Side-chain choices for a nanobody against a nucleotidyltransferase domain

The binder covers a patch where a helix bearing glutamates meets loops that offer exposed backbone, a proline and a phenylalanine. This surface belongs to a bacterial polymerase beta nucleotidyltransferase domain-containing protein. All structures and binding changes described here are computational predictions, not experimental observations.

Target sequence: MSLENRYKKILLDIINKKIPNCKVYLFGSRARQDHKSGSDFDLAIEAEKEISLLDILAIQNEIEETNIPVFVDIVDLKTASDLLKEEVKNEGILWQN

Starting nanobody: EVQLLESGGGEVQPGGSLRLSCAASGFTIRDSRMSWYRQAPGKQREWVSVIFPTGDTLYAESVKGRFTISRDNAKNTLYLQMSSLRAEDTAVYYCVRRVRYGAGEPRGKQGYWGQGTLVTVKP

This is the structural model for those sequences.
């Protein structure tokens, strides 16, 4: 299992514990495949309802308990800017449906 | 108050070496996850290396075998020894203390960042 796929599994497990039944998209440079090994992970979460700030902070703090060395950016797709929604639509990779 | 001051950047020929330093105050480096990041003009930031409180280290693949992260806990200073430098290593290098999120924004930038030190590898 590649290091990136191991991180994907860890990140999805953390997200699913807090926000069950959500879609998760990878976007940004890793989705475009123009990233470097040290690039951020950019993740957009799509759930039935808007995700509270407290839930996003809890997810981010749980990620900090792992040894994942890069930053992981978590955004709620429902409240994202139109520009970000378009980026995810055009370039995003569905990690979880 | 937390402060991080990088130094040691400069111009160097390809294949050359530089040692970056980061003097820390307001916290103890030994107890912190300390990282080096870099950002080239017009590019996104990228993680370079980390040293954990345990002393364990990790490196981005692009620098593995060429860069060494270390610390001097008595001087409260983080180091990055860079060797076999290449043009693609040209960037501003940042010392970063990773911290848990507080009441901050969920934008992916977490921690305290120095002002950076420029490394230029001449063509």
């Amino acid at each position: 299992m590649s290091l990136e796929n191991r991180y994907k599994k860890i990140l999805l497990d953390i997200i699913n514990k807090k926000i069950p039944n959500c879609k998760v998209y990878l976007f940004g440079s890793r989705a475009r495949q123009d990233h470097k090994s040290g690039s951020d992970f950019d993740l957009a979460i799509e759930a039935e309802k808007e995700i509270s700030l407290l839930d996003i902070l809890a997810i981010q703090n749980e990620i900090e308990e792992t040894n994942i060395p890069v930053f992981v950016d978590i955004v709620d797709l429902k409240t994202a800017s139109d520009l970000l929604k378009e980026e995810v639509k055009n370039e995003g990779i569905l990690w979880q449906n | 108050e937390v402060q991080l001051l990088e130094s040691g950047g400069g111009e160097v020929q390809p294949g050359g070496s530089l040692r970056l330093s980061c003097a820390a105050s307001g916290f103890t480096i030994r107890d912190s996850r300390m990282s080096w990041y870099r950002q080239a003009p017009g590019k996104q930031r990228e993680w370079v290396s980390v040293i954990f409180p345990t002393g364990d280290t990790l490196y981005a693949e692009s620098v593995k075998g060429r860069f060494t992260i270390s610390r001097d806990n008595a001087k409260n200073t983080l180091y990055l020894q860079m060797s076999s430098l290449r043009a693609e290593d040209t960037a501003v290098y940042y010392c970063v203390r990773r911290v848990r999120y507080g009441a901050g924004e969920p934008r992916g930038k977490q921690g305290y960042w120095g002002q950076g030190t420029l490394v230029t590898v001449k063509p």

Residues are numbered sequentially along each chain, without an antibody numbering scheme. At the start, binder residues Y37, R45, R98, Q110 and W113 surround target F71, while the binder's R33, R98 and R100 pair with target E64 or E65. Each design is built on, and compared with, the incumbent, the best design so far.

1. G108I with Q110I, both in CDR3, ranks far worse than the starting design. Q110 rests against target F71, whereas G108 has no lasting partner. The variant cannot be placed reliably on the target, so its contacts are unknown. Branched side chains may restrict the loop's shape, but neither replacement can be blamed alone.

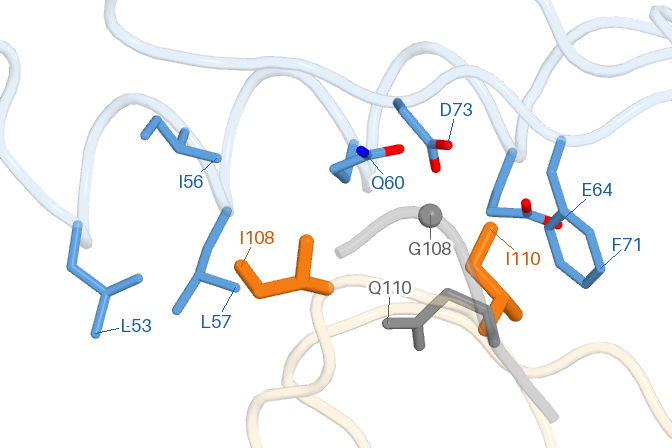
G108I and Q110I near target Q60, F71 and D73, with old side chains in gray, new ones in orange and target residues in blue. Only one of the repeated predictions is pictured each time, with dashes for its possible hydrogen bonds; the discussion ignores those that don't recur across predictions.

2. R33K in CDR1 with Q110G ranks better and becomes the incumbent. Lysine keeps the salt bridge to target E64 and the hydrogen bond to its backbone, but gives up arginine's bond to the target T66 backbone. G110 only grazes target F71. Elsewhere, binder R98 settles against target E64, and binder Y101 leaves target L57. Glycine may let CDR3 sit more comfortably, although the two effects are not separated.

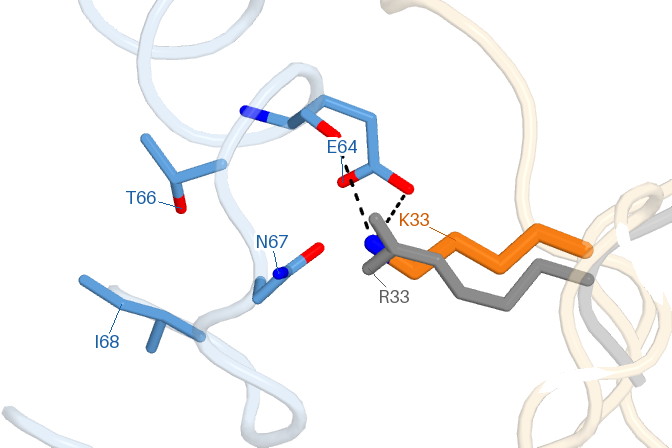
R33K beside target E64, T66 and N67.

3. R98Y in CDR3 is predicted to impair binding severely. The arginine forms a salt bridge with target E64, donates a hydrogen bond to the target P69 backbone and lies against target F71. With tyrosine, no dependable bound arrangement emerges. A rigid, neutral ring probably cannot replace a side chain that combines a flexible nonpolar stem with a charged tip.

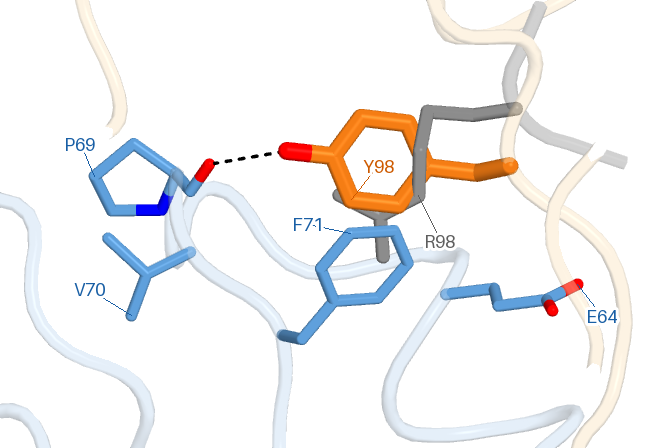
R98Y among target E64, P69, V70 and F71.

4. With R100H, Y101L and G110W, predicted affinity is far lower. In the incumbent, R100 pairs with target E65, and Y101 lies along target Q60 and N61. The variant's position on the target is uncertain. Lost charge, a lost aromatic ring and added bulk near target F71 are all plausible causes.

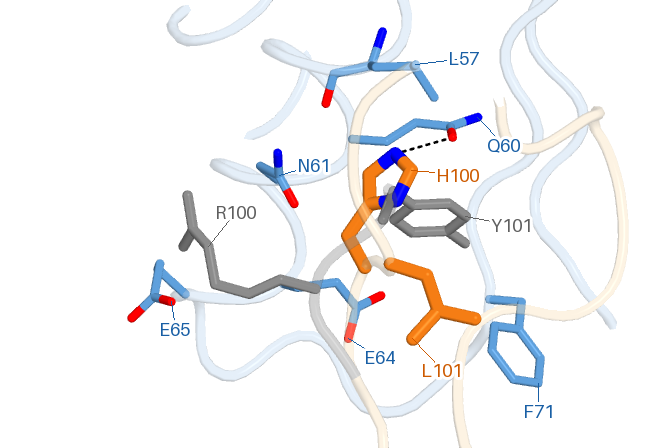
R100H and Y101L along target Q60, N61, E64 and E65.

5. V50I in CDR2 with E105I in CDR3 is predicted to improve binding, and both are carried forward. Position 50 makes only glancing contact with target P69 before and after, and position 105 has no persistent partner. The contacts do not explain the gain, though removing a negative charge might help against an acidic patch.

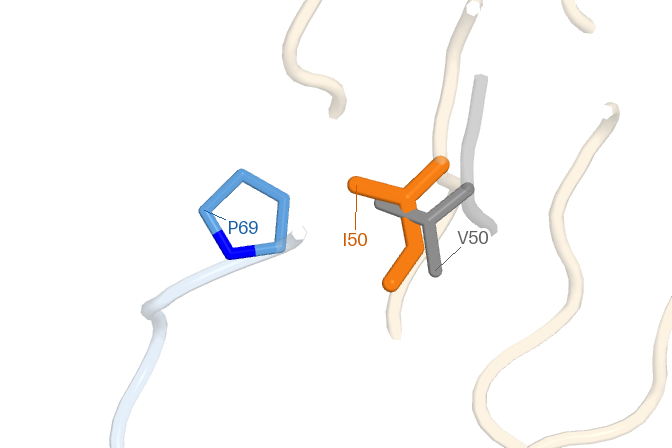
V50I next to target P69.

6. L58F in CDR2 ranks worse. Leucine sits against target P69, while phenylalanine finds no stable contact. Both are hydrophobic, so shape is the likely issue: the flat, larger ring may not fit where leucine meets the proline.

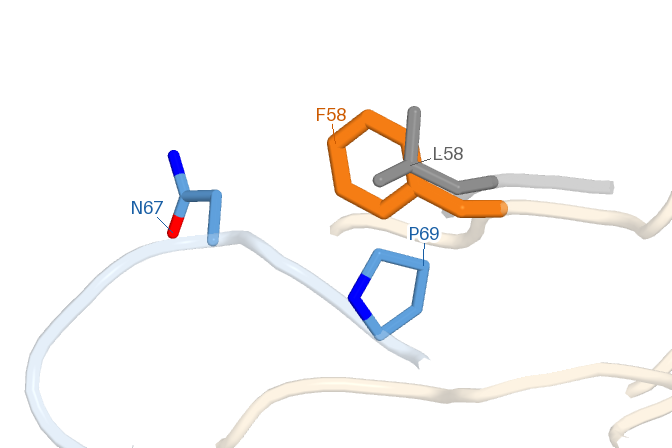
L58F near target N67 and P69.

7. V99H with R100L, both in CDR3, lowers predicted affinity. Position 99 stays at the fringe of target E64. L100 leans on that glutamate, but loses arginine's salt bridge to target E65 and its contact with target N61. Binder R107 gains a hydrogen bond to the target I74 backbone. The missing charge pair is a reasonable explanation, though V99H may contribute.

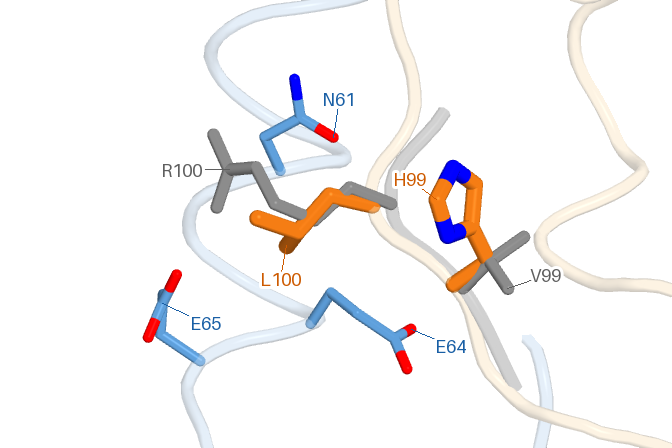
V99H and R100L facing target N61, E64 and E65.

8. K33H with G110L ranks far worse. The incumbent's K33 engages both the charge and the backbone of target E64, and the variant yields no trustworthy complex. Histidine is shorter and mostly neutral, so it probably substitutes poorly for lysine. Leucine could also crowd the loop near target F71.

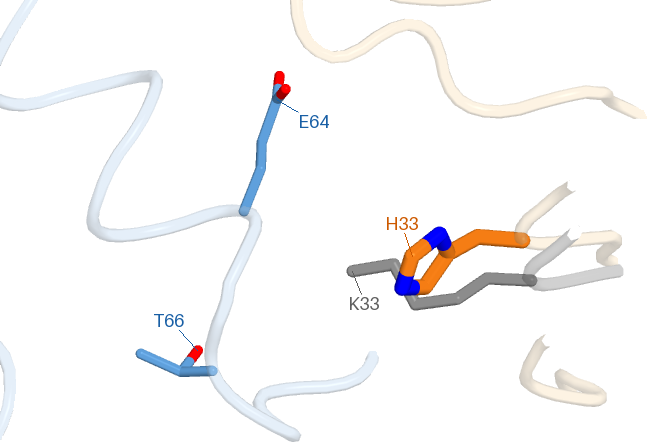
K33H beside target E64 and T66.

9. K33R, F52Y and L58Q together leave predicted affinity about unchanged, and the incumbent stays. R33 regains its hydrogen bond to the target T66 backbone. In CDR2, Y52 trades packing against target N67 for a bond to its backbone, which Q58 also reaches while still touching target P69. The extra hydrogen bonds bring no net benefit, perhaps because polar groups must give up water to form them.

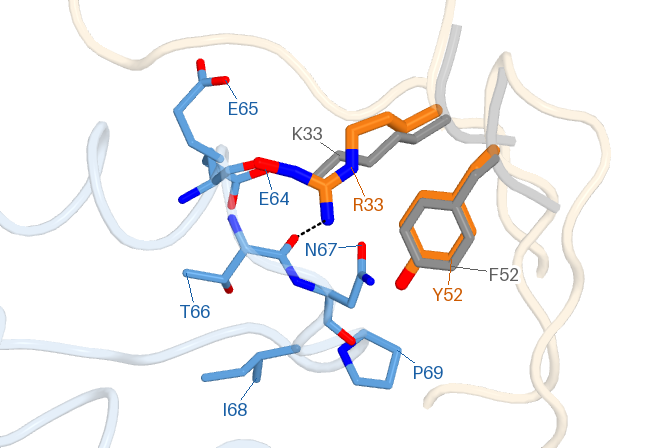
K33R and F52Y near target E64, T66 and N67.

10. T54D in CDR2 gives higher predicted affinity and joins the incumbent. Neither threonine nor aspartate holds a contact with the target, so the cause is unclear even for this single replacement. An influence on the loop's conformation is one possibility.

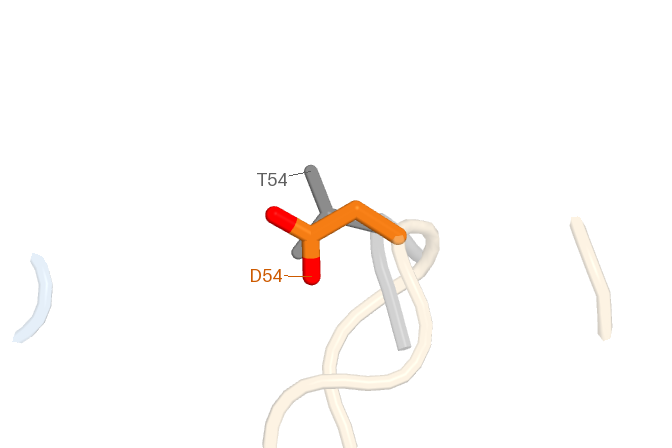
T54D, with no target residue close enough to be drawn.

11. L58M, with A103G and K109R in CDR3, ranks better, and all three are kept. Methionine preserves the contact with target P69, position 103 remains unengaged, and position 109 still only brushes target F71. Binder Y101 shifts its packing from target N61 to E64, against which binder R98 no longer rests. Binder R38 also ceases to lie near the like-charged target K36. Relief of that repulsion may help, but no single replacement can take the credit.

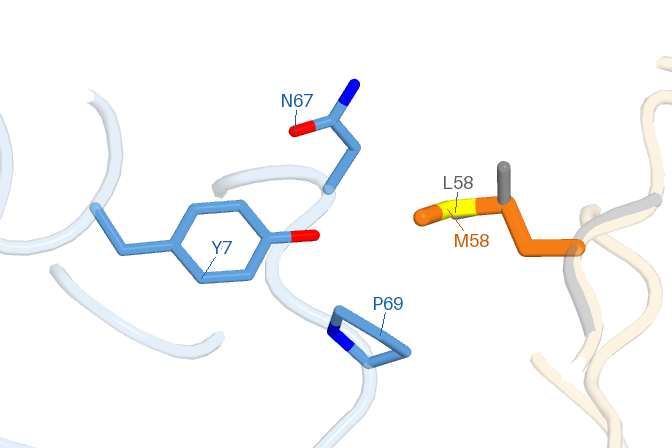
L58M with target Y7, N67 and P69.

12. Predicted affinity falls sharply with V96L and R100S in CDR3. Serine hydrogen-bonds to target E65 but loses the salt bridge and the contact with target N61. Binder L96 and R109 now press on target F71, while framework R45 loses both that ring and its salt bridge to target D40. The new packing seems a poor exchange for these charge pairs.

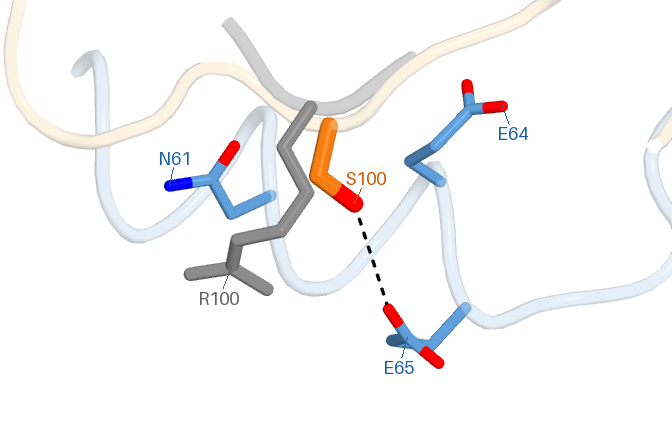
R100S opposite target N61, E64 and E65.

13. M58Q, P106L and G110R are together predicted to impair binding. R110 lies against target F71, pairs with target D73 and hydrogen-bonds to target Q60 and the V72 backbone. L106 in CDR3 skims target L53 and L57. However, Q58 leaves target P69 for the N67 backbone, and binder I50 also loses its packing against the proline. Uncovering target P69 may cost more than the new contacts return.

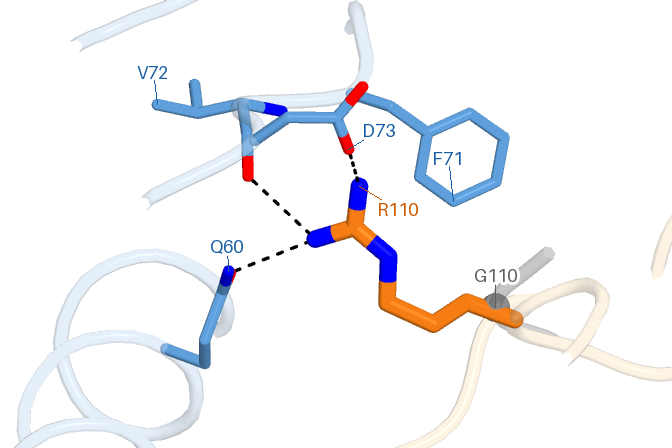
G110R among target Q60, F71, V72 and D73.

14. The design with K33G, Y101A and G110D ranks far worse. It removes the lysine that pairs with target E64 and the ring that covers target Q60 and E64, and it adds negative charge near an acidic surface. Any of these could matter, but the modelled complex is too uncertain to show new contacts.

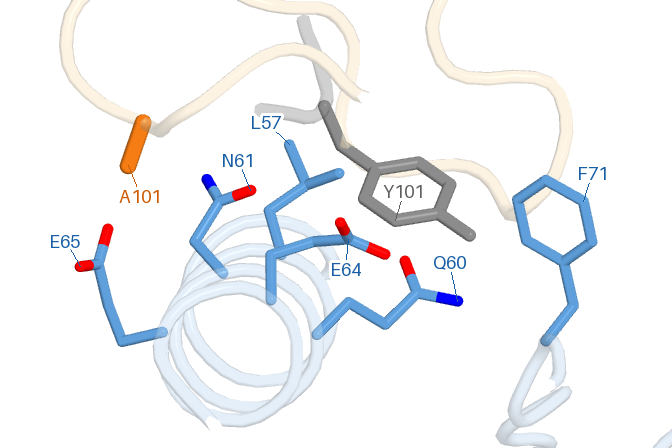
Y101A, laid onto the earlier design's pose, near target Q60, N61 and E64.

15. R109L alone ranks worse. Either side chain makes only marginal contact with target F71. Binder Y101 loses its packing against target E64, while binder K33 and R98 gain contact there. Arginine may act through its charge or by shaping CDR3, but its direct contacts do not account for the result.

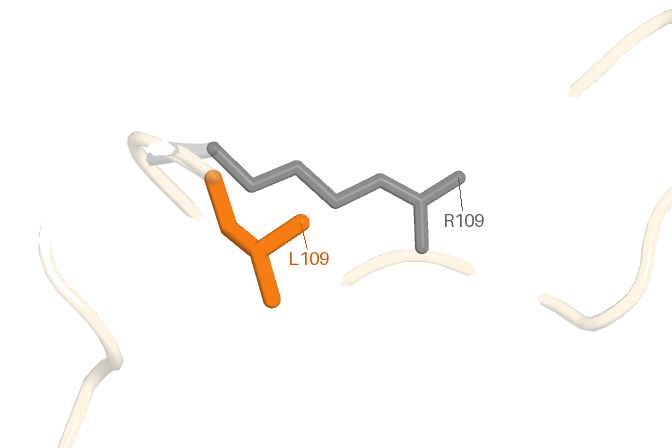
R109L, with no target residue near enough to show.

16. F52M with R109K gives much lower predicted affinity. Methionine still meets target N67, K109 loses the faint contact with target F71, and binder Y101 again leaves target E64. These modest shifts hardly explain so large a drop. Since charge is conserved, the ring at 52 or arginine's particular shape at 109 may matter.

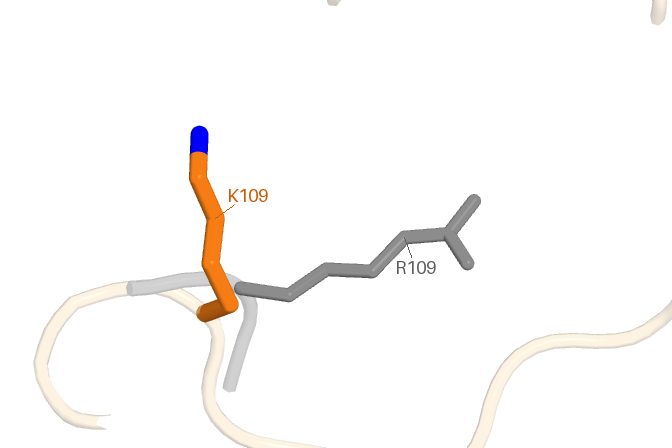
R109K, with no target residue within drawing range.

The best design overall is design 11, which ranks far better than the start. It carries R33K, V50I, T54D, L58M, A103G, E105I, K109R and Q110G, and its interface is predicted with confidence.

Final sequence: EVQLLESGGGEVQPGGSLRLSCAASGFTIRDSKMSWYRQAPGKQREWVSIIFPDGDTMYAESVKGRFTISRDNAKNTLYLQMSSLRAEDTAVYYCVRRVRYGGGIPRGRGGYWGQGTLVTVKP

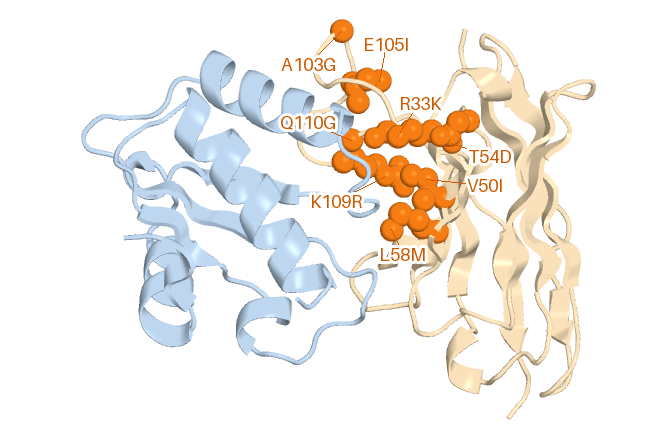
The whole final complex, with the target in pale blue, the binder in pale orange and side chains that differ from the start as orange spheres.

Against this target, the predictions favor long, positive side chains facing target E64 and E65: lysine or arginine at binder position 33, and arginine at 98 and 100. The evidence is cleanest for R98, the only one of these replaced alone. The favored design also keeps aromatic Y101 on the helix and F52 at target N67, and covers target P69 with aliphatic I50 and M58. Its framework, never varied here, supplies the rest: Y37, R45 and W113 enclose target F71, and E46, W47 and E61 meet the target loop from K36 to G38.

The predictions also favor binder D54 and R109 despite little or no direct contact, and glycine at 110, although that position only ever changes alongside others. They disfavor removing the positive charges that face the helix, placing phenylalanine at 58, and adding new contacts at the expense of existing salt bridges or the packing around target P69.